Biochemist: A lone phenylalanine marks one end of this largely helical site on large ribosomal subunit protein bL9c from Bangiaceae. The target sequence is MSKKIIQVVLKENIQKLGKSNDVVKVATGYARNFLIPNKMASVATVGMLNQQKLYAAIKEKKIIFAKENARKTQQLLEEIQKFSISKKTGDGETIFGSVTEKEISQIIKNTTNVDIDKQNILIPEIKTIGLYNIEIKLFNQVTANIQLQVLPESN

The binder is a nanobody, numbered sequentially along its chain, and starts as QVQLVESGGGLVQAGGSLRLSCAASGSISRILLMGWYRQAPGKQREVVATSFAADLIKYADSVKGRFTISRDNDKNTVDLQMNNLKPEDTADYYCRALVEYAPGVYEYYWGQGTQVTVSS

Predicted structure:
Amino acid sequence: MSKKIIQVVLKENIQKLGKSNDVVKVATGYARNFLIPNKMASVATVGMLNQQKLYAAIKEKKIIFAKENARKTQQLLEEIQKFSISKKTGDGETIFGSVTEKEISQIIKNTTNVDIDKQNILIPEIKTIGLYNIEIKLFNQVTANIQLQVLPESN
Amino acid sequence: QVQLVESGGGLVQAGGSLRLSCAASGSISRILLMGWYRQAPGKQREVVATSFAADLIKYADSVKGRFTISRDNDKNTVDLQMNNLKPEDTADYYCRALVEYAPGVYEYYWGQGTQVTVSS
């Protein structure tokens, strides 16, 4: 005999099944004898299923829109390609301190008026003058690759 | 919601000068860049000059020293002064802008284009 399946709406996070408000397919016995009696789920109505489909579509459109917006930022940054910072130097080509993600975020803001979260800026250790490759994670699978030129500051 | 309108194209003799202008209008919070592209017959559209924020300007190598881009943020206009024109500069010239029309939300806009013909 085949087991029957029903759709239920979860009322709480259930490990390996789903998160609260997810619509999931489960065995009828599991739902009726465990999930529903314990108020861990309810039977999904046609109205609930239609609402979940609408919510999922809206969420997908928001993700697509955010990704497209990030690609425009990526294009802007890569059209500039090279950003510059001046740092005071000590002996030879060594700079005082280092170049930080915060400083790079500020240079980008000053140059483009775009706000970049410093947590999304991936840099090597920068303690000397030179040219460095910088990765900026703008969105899932949207990364800008730019260069930072570290120049000596004249006194 | 944003419109870019170019003007100033036309026929000019080699060695001559021409000034293109582009005005942006509509629902604009701010403009992150304005610039000029061109497309010659049978060729891909290429960048000519771009004005970014903070007075950063970039030119294509083929026009450096001959073309000057300038931007008026009060009027939302960008001009391209083209000097010492060559027959190779013959193309349709397009204005482009990256506009922030809501906080953190961006869109590229293109103008309809203006024809520049440089005769020998």
């Amino acid at each position: 005999m085949s087991k029957k399946i029903i759709q239920v709406v979860l009322k709480e996070n259930i490990q390996k099944l789903g998160k609260s408000n997810d619509v999931v397919k489960v065995a009828t016995g599991y739902a009726r004898n465990f999930l529903i009696p314990n108020k861990m789920a309810s039977v999904a109505t046609v109205g609930m299923l239609n609402q979940q489909k609408l919510y999922a579509a809206i969420k997908e459109k928001k993700i697509i829109f955010a990704k497209e917006n990030a690609r425009k930022t990526q294009q802007l940054l890569e059209e500039i390609q090279k950003f510059s910072i001046s740092k005071k130097t000590g002996d030879g080509e060594t700079i005082f301190g280092s170049v930080t993600e915060k400083e790079i975020s500020q240079i980008i803001k000053n140059t483009t008026n775009v706000d970049i979260d410093k947590q999304n800026i991936l840099i090597p250790e920068i303690k000397t003058i030179g040219l460095y490759n910088i990765e900026i994670k703008l969105f899932n699978q949207v990364t800008a690759n730019i260069q930072l030129q570290v120049l000596p500051e004249s006194n | 919601q944003v419109q870019l309108v170019e003007s100033g194209g036309g026929l000019v003799q080699a060695g001559g000068s021409l000034r293109l202008s582009c005005a942006a209008s509509g629902s604009i919070s701010r403009i992150l860049l304005m610039g000029w592209y061109r497309q010659a017959p049978g060729k891909q559209r290429e960048v000519v000059a771009t004005s970014f924020a903070a007075d950063l300007i970039k030119y294509a190598d083929s026009v450096k020293g001959r073309f000057t881009i300038s931007r008026d943020n009060d009027k939302n206009t960008v001009d391209l002064q083209m000097n010492n024109l060559k027959p190779e500069d013959t193309a349709d010239y397009y204005c482009r802008a990256l506009v922030e029309y809501a906080p953190g939300v961006y869109e590229y806009y293109w103008g309809q284009g203006t024809q520049v013909t440089v005769s020998s």

Structural biologist: Every structure and change in binding here is a computed prediction, not an observation. Each trial makes swaps in the template, the best binder so far.

Biochemist: What comes of phenylalanine 52 to tyrosine with valine 105 to leucine?

Structural biologist: The pair is predicted to boost binding and becomes the template. In CDR2, Tyr52 still rests against the target's Leu76 and Ile80 but no longer against Glu79. In CDR3, the longer Leu105 keeps a hydrophobic contact with the target's Phe65. The binder's Ala53 gains a backbone hydrogen bond to the target's Thr111, while its Tyr106 loses one to Lys72. Neither swap can be credited alone.

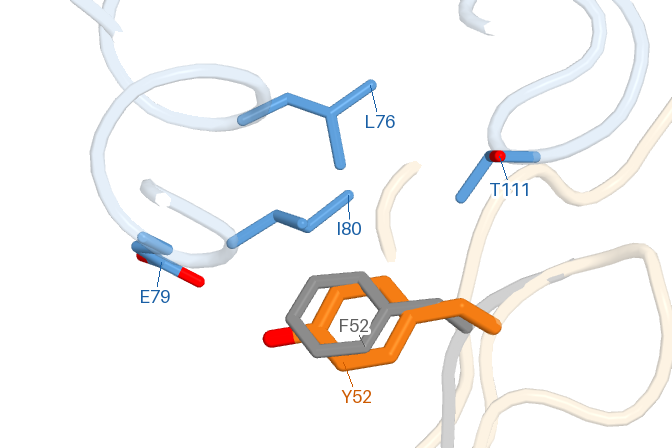
Phenylalanine 52 to tyrosine near the target's Leu76, Glu79 and Ile80, with old side chain gray, new orange and target residues blue. These views use one predicted model apiece and draw its polar contacts as dashes; a bond that most other predictions lack is treated as absent in the text.

Biochemist: And tyrosine 52 to leucine with glutamate 107 to aspartate?

Structural biologist: That ranks far lower, with no reliable binding mode. Leucine offers the target's Leu76 and Ile80 less surface than the ring, and aspartate may be too short for the salt bridge Glu107 makes with the target's Lys72. Either could matter.

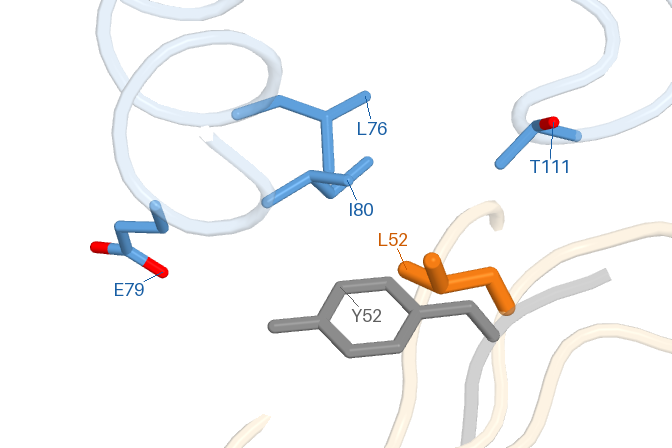
Tyrosine 52 to leucine near the target's Leu76 and Ile80.

Biochemist: Arginine 96 to leucine, plus tyrosine 101 to histidine?

Structural biologist: These CDR3 swaps are predicted to diminish binding sharply, leaving the placement uncertain. Arg96 forms a salt bridge with the target's Glu79, which leucine cannot do. Tyr101 only grazes the target's Phe65, so I suspect the lost charge.

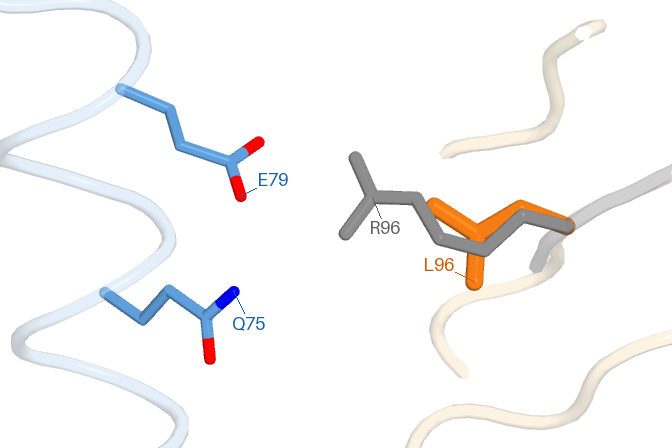
Arginine 96 to leucine, overlaid on the template's pose, near the target's Gln75 and Glu79.

Biochemist: What about tyrosine 106 to leucine and tyrosine 108 to phenylalanine?

Structural biologist: Together they are predicted to be roughly neutral, and the template stays. Leu106 keeps the backbone hydrogen bond to the target's Asn69 and the packing against Lys72. Phe108 still lies along the target's Lys72 and Gln75, and the binder's Leu32 settles against Leu76. Both hydroxyls seem dispensable here.

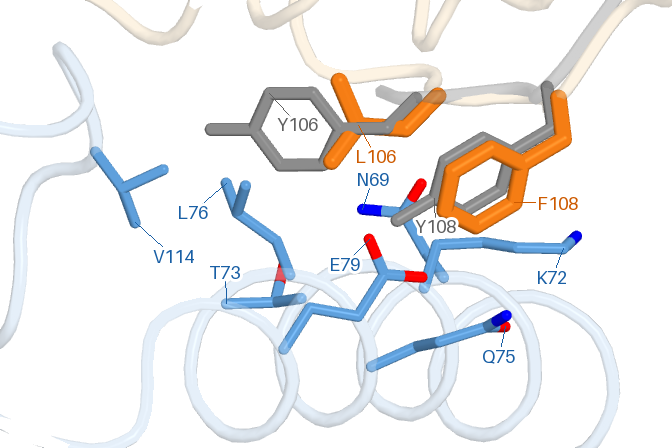
Tyrosine 106 to leucine and tyrosine 108 to phenylalanine near the target's Asn69, Lys72 and Gln75.

Biochemist: Leucine 33 to serine, with lysine 58 to glycine?

Structural biologist: The variant ranks much lower and has no dependable pose. Lys58, in CDR2, hydrogen-bonds to the backbone of the target's Glu79 and Ile80, which glycine cannot reach. Leu33, in CDR1, only brushes the target's Leu76 and Glu79, though it might support the binder's loops.

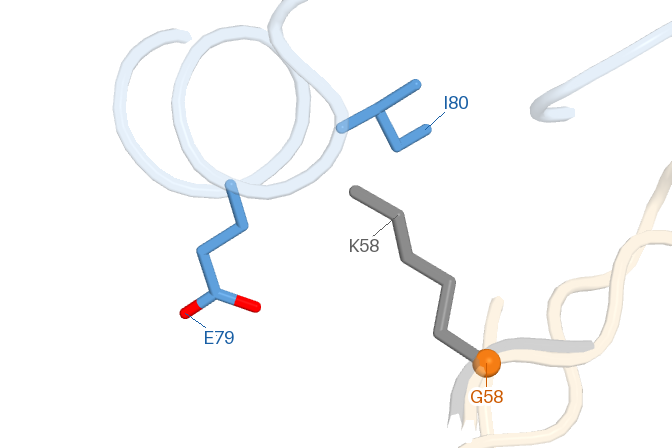
Lysine 58 to glycine, overlaid on the template's pose, near the target's Glu79 and Ile80.

Biochemist: How do arginine 30 to tyrosine and tyrosine 106 to serine fare?

Structural biologist: They are predicted to be strongly deleterious, with no clear docking. Arg30, in CDR1, sits near a like charge, the target's Lys109, but also leans on Asn113 and hydrogen-bonds to its backbone. Tyrosine may sacrifice that bond, while serine is probably too small to cover the target's Lys72.

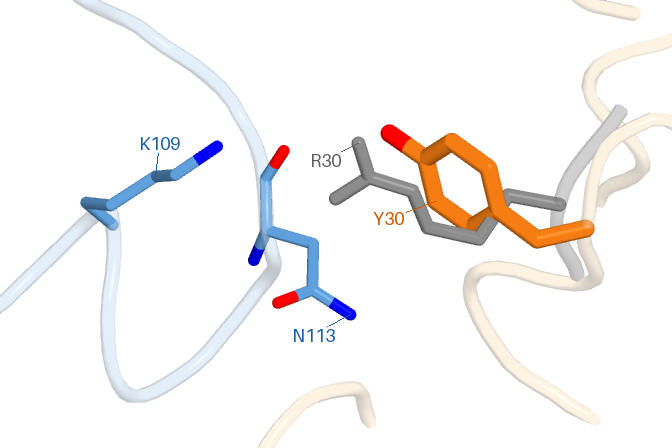
Arginine 30 to tyrosine, overlaid on the template's pose, near the target's Lys109 and Asn113.

Biochemist: Suppose tyrosine 52 to leucine comes with tyrosine 106 to leucine.

Structural biologist: That ranks far lower, and the complex is uncertain. Leu106 preserves its contacts with the target's Asn69 and Lys72 when paired with Phe108, whereas both Leu52 variants fare badly. I infer that the target's Leu76 and Ile80 favor a ring, although Leu52 is not tested alone.

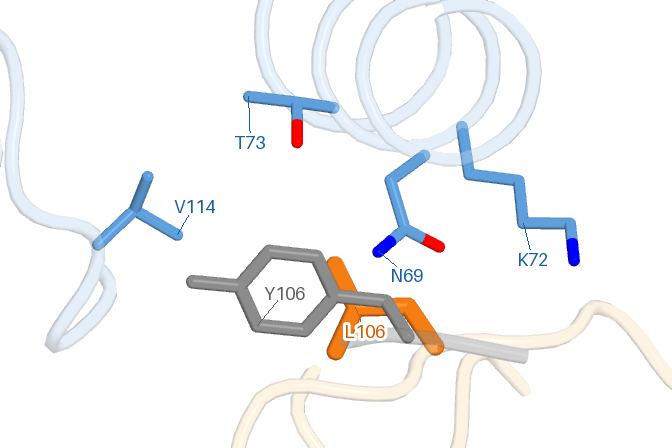
Tyrosine 106 to leucine near the target's Asn69 and Lys72.

Biochemist: And arginine 96 to leucine by itself?

Structural biologist: Even alone, it is predicted to diminish binding greatly, with no trustworthy pose. The swap at 101 is therefore not needed for such a drop. The likely cause is that the target's Glu79 loses its positive partner and faces a hydrocarbon.

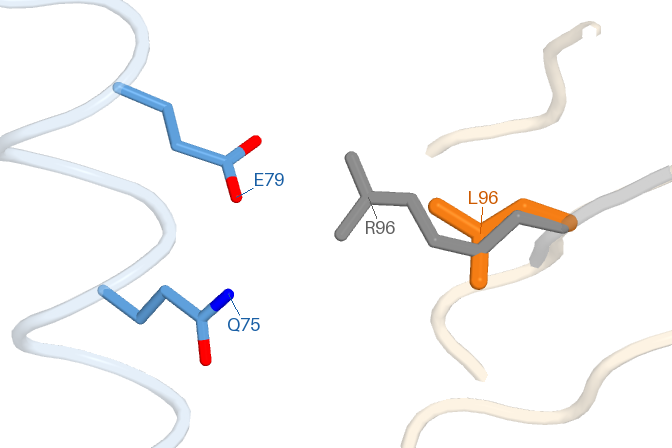
Arginine 96 to leucine, superposed on the template's pose, beside the target's Gln75 and Glu79.

Biochemist: What of alanine 54 to glycine with glycine 104 to alanine?

Structural biologist: This pair ranks higher and is carried forward. Ala54, in CDR2, only skims the target's Asn110 and Thr111; Gly54 makes a backbone-to-backbone hydrogen bond with Thr111, replacing the one from Ala53. The binder's Ala53 now nestles against Asn113, and its Leu56 against Thr111. In CDR3, Ala104 retains the backbone bond to the target's Asn69. Glycine may let one loop fit closer while alanine steadies the other, but their shares are unknown.

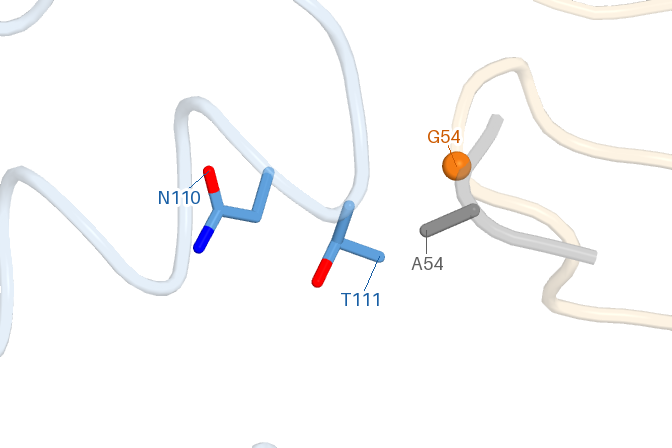
Alanine 54 to glycine near the target's Asn110 and Thr111.

Biochemist: Tyrosine 106 to histidine?

Structural biologist: This single swap is predicted to be highly deleterious, and the binder has no settled position. Tyr106 bonds to the target's Asn69 through its backbone, which histidine could also do. Since leucine is tolerated in an earlier trial, histidine may be too polar for packing along the hydrocarbon stem of the target's Lys72.

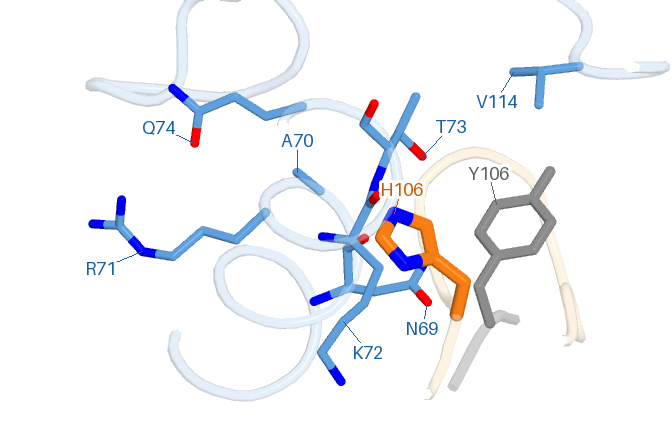
Tyrosine 106 to histidine, overlaid on the template's pose, near the target's Asn69, Lys72 and Thr73.

Biochemist: Leucine 32 to isoleucine, together with leucine 105 to tryptophan?

Structural biologist: These rank much lower, without a convincing complex. Leu32, in CDR1, lightly touches the target's Leu76 and residues 112 to 114, and isoleucine's branch near the backbone could distort that loop. Tryptophan may be too bulky where Leu105 meets the target's Phe65. The contacts don't settle which matters.

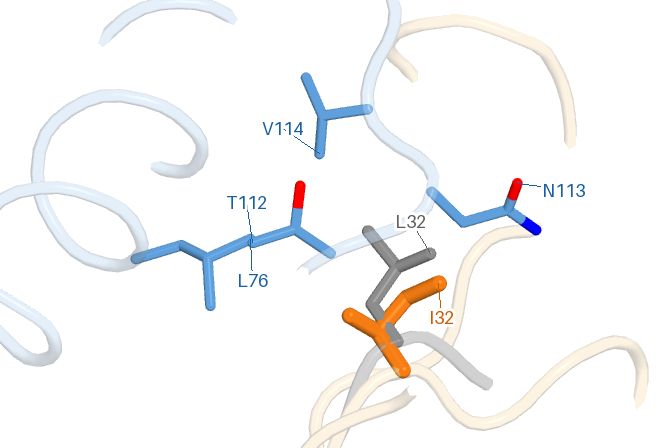
Leucine 32 to isoleucine near the target's Leu76, Thr112, Asn113 and Val114.

Biochemist: How about arginine 30 to phenylalanine and leucine 56 to glutamate?

Structural biologist: A steep fall in binding is predicted, and the pose is doubtful. Phenylalanine cannot reproduce arginine's hydrogen bond to the backbone of the target's Asn113. Glutamate brings charge where Leu56, in CDR2, covers the target's Ile80 and Thr111, and burying it is probably costly.

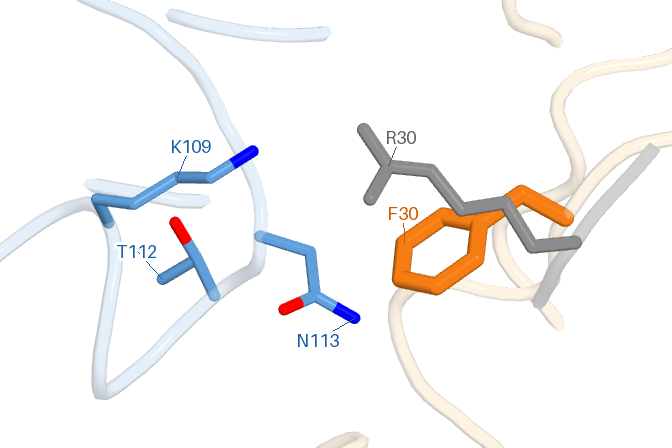
Arginine 30 to phenylalanine, overlaid on the template's pose, near the target's Lys109, Thr112 and Asn113.

Biochemist: Arginine 96 to asparagine, with glutamate 107 to lysine?

Structural biologist: The combination is predicted to be severely deleterious, with no credible placement. Both CDR3 residues lose the charge behind their salt bridges. Asparagine is short and neutral opposite the target's Glu79, and lysine would likely repel the target's Lys72.

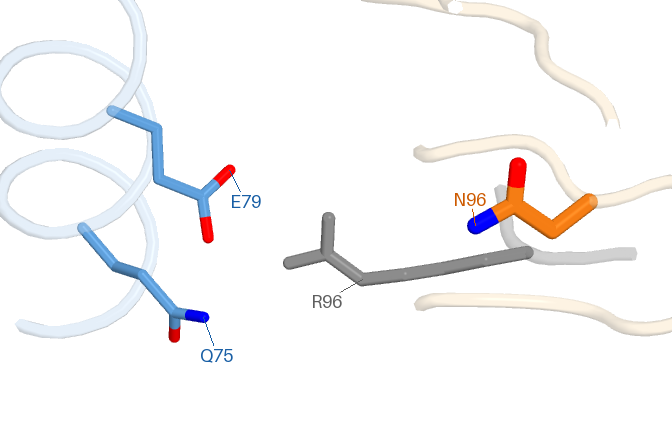
Arginine 96 to asparagine near the target's Gln75 and Glu79.

Biochemist: And lysine 58 to aspartate with leucine 98 to phenylalanine?

Structural biologist: They rank far lower, and the docking is unreliable. Aspartate cannot donate lysine's hydrogen bonds to the backbone of the target's Glu79 and Ile80, and it adds negative charge near that glutamate. In CDR3, phenylalanine may crowd the spot where Leu98 meets the target's Leu76.

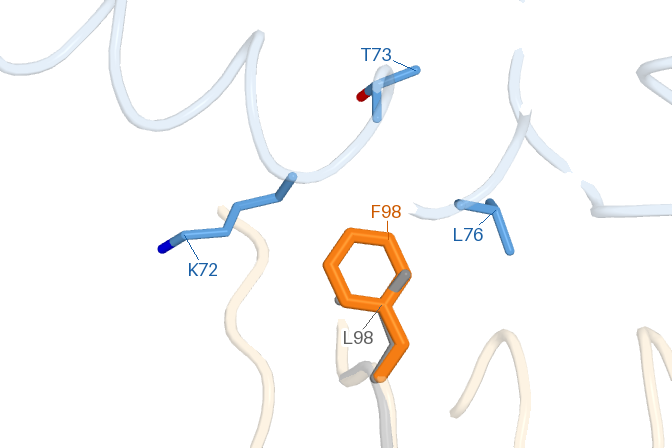
Leucine 98 to phenylalanine, overlaid on the template's pose, near the target's Lys72, Thr73 and Leu76.

Biochemist: What does leucine 32 to glutamine do?

Structural biologist: It is predicted to be beneficial and gives the new template. Where leucine makes only glancing contact, Gln32 fits against the target's Leu76, Thr112, Asn113 and Val114, and hydrogen-bonds to the backbone of Asn113. The binder's Arg30 trades its closeness to Lys109 for a salt bridge with the target's Asp115. Its Ile31 gains a backbone bond to Asn113, and its Ala53 regains one to Thr111. A flexible side chain with an amide tip seems to suit this loop's exposed backbone.

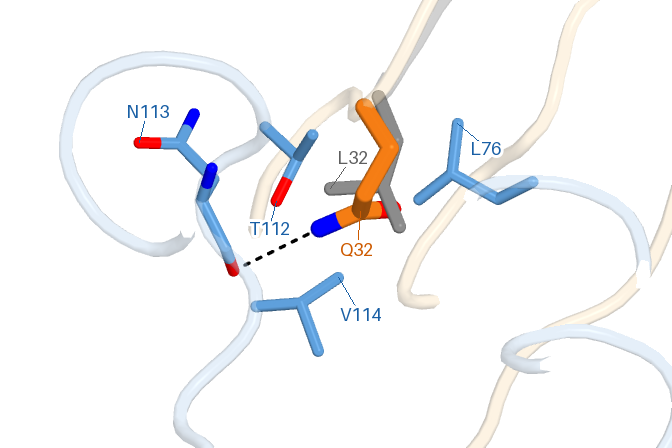
Leucine 32 to glutamine near the target's Leu76, Thr112, Asn113 and Val114.

Biochemist: Arginine 30 to alanine, plus tyrosine 106 to glutamate?

Structural biologist: The pair is predicted to diminish binding markedly, with no secure pose. Alanine gives up arginine's links to the target's Asn113 and Asp115. Tyr106 now lies against the target's Lys72 and Val114; glutamate might pair with the lysine, but probably replaces that nonpolar surface poorly.

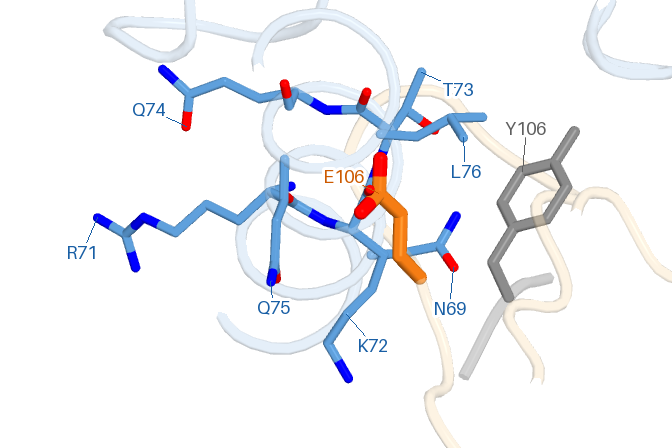
Tyrosine 106 to glutamate, overlaid on the template's pose, near the target's Asn69, Lys72 and Thr73.

Biochemist: What about alanine 53 to asparagine and tyrosine 108 to serine?

Structural biologist: That variant ranks much lower, its orientation unresolved. Ala53 tucks against the target's Thr112 and Asn113 while bonding to Thr111, so asparagine may not fit. Serine removes the ring that covers the target's Lys72 and Gln75, which the tolerated phenylalanine keeps, and is unlikely to maintain tyrosine's hydrogen bond to the Leu76 backbone.

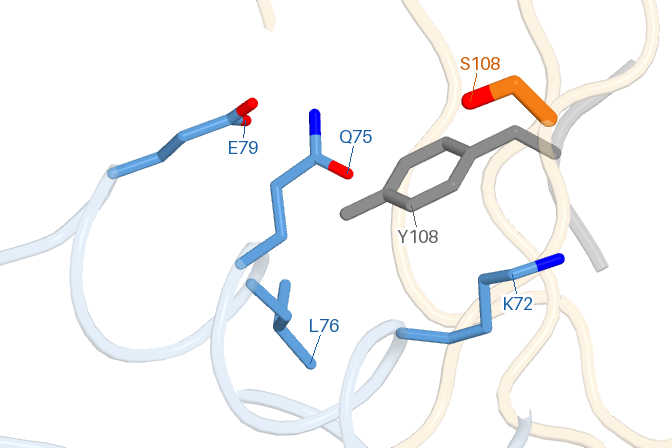
Tyrosine 108 to serine, overlaid on the template's pose, near the target's Lys72, Gln75 and Leu76.

Biochemist: Leucine 56 to methionine, with arginine 96 to glutamine?

Structural biologist: These are predicted to be very deleterious, and no pose is well supported. Methionine could plausibly still cover the target's Ile80 and Thr111, but glutamine cannot form a salt bridge with Glu79. Every variant lacking Arg96 ranks far lower, which points to its charge.

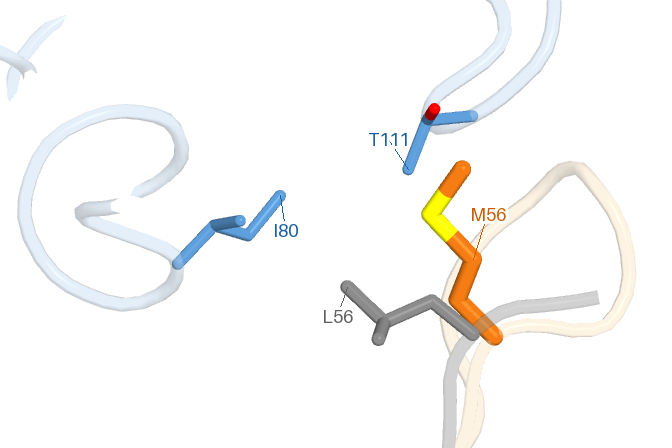
Leucine 56 to methionine near the target's Ile80 and Thr111.

Biochemist: Which design comes out best overall?

Structural biologist: The template carrying Gln32, Tyr52, Gly54, Ala104 and Leu105. It ranks far higher than the start, with a confidently predicted interface, and its sequence is QVQLVESGGGLVQAGGSLRLSCAASGSISRIQLMGWYRQAPGKQREVVATSYAGDLIKYADSVKGRFTISRDNDKNTVDLQMNNLKPEDTADYYCRALVEYAPALYEYYWGQGTQVTVSS

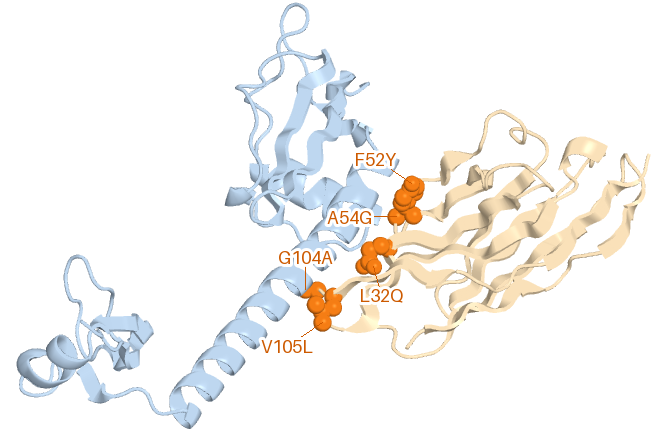
The final complex, target pale blue and binder pale orange, with side chains that differ from the start as orange spheres.

Biochemist: So what does this target want from a binder?

Structural biologist: The predictions favor a hydrophobic center, with a ring at binder position 52 and leucines at 56 and 98 over the target's Leu76 and Ile80. Around it, they favor Arg96 opposite the target's Glu79, Glu107 opposite Lys72, and Lys58 reaching the backbone of Glu79 and Ile80. The target's loop suits the binder's Gln32 and Arg30, with small residues at 53 and 54 beside Thr111. Along the helix, they favor leucine at 105, tyrosine or leucine at 106, and a ring at 108.

The clearest things to avoid are losing Arg96 and placing histidine at 106. Paired swaps also argue, less firmly, against removing or reversing the other charges, adding bulk at 53, 98 or 105, and making the hydrophobic contacts small or polar.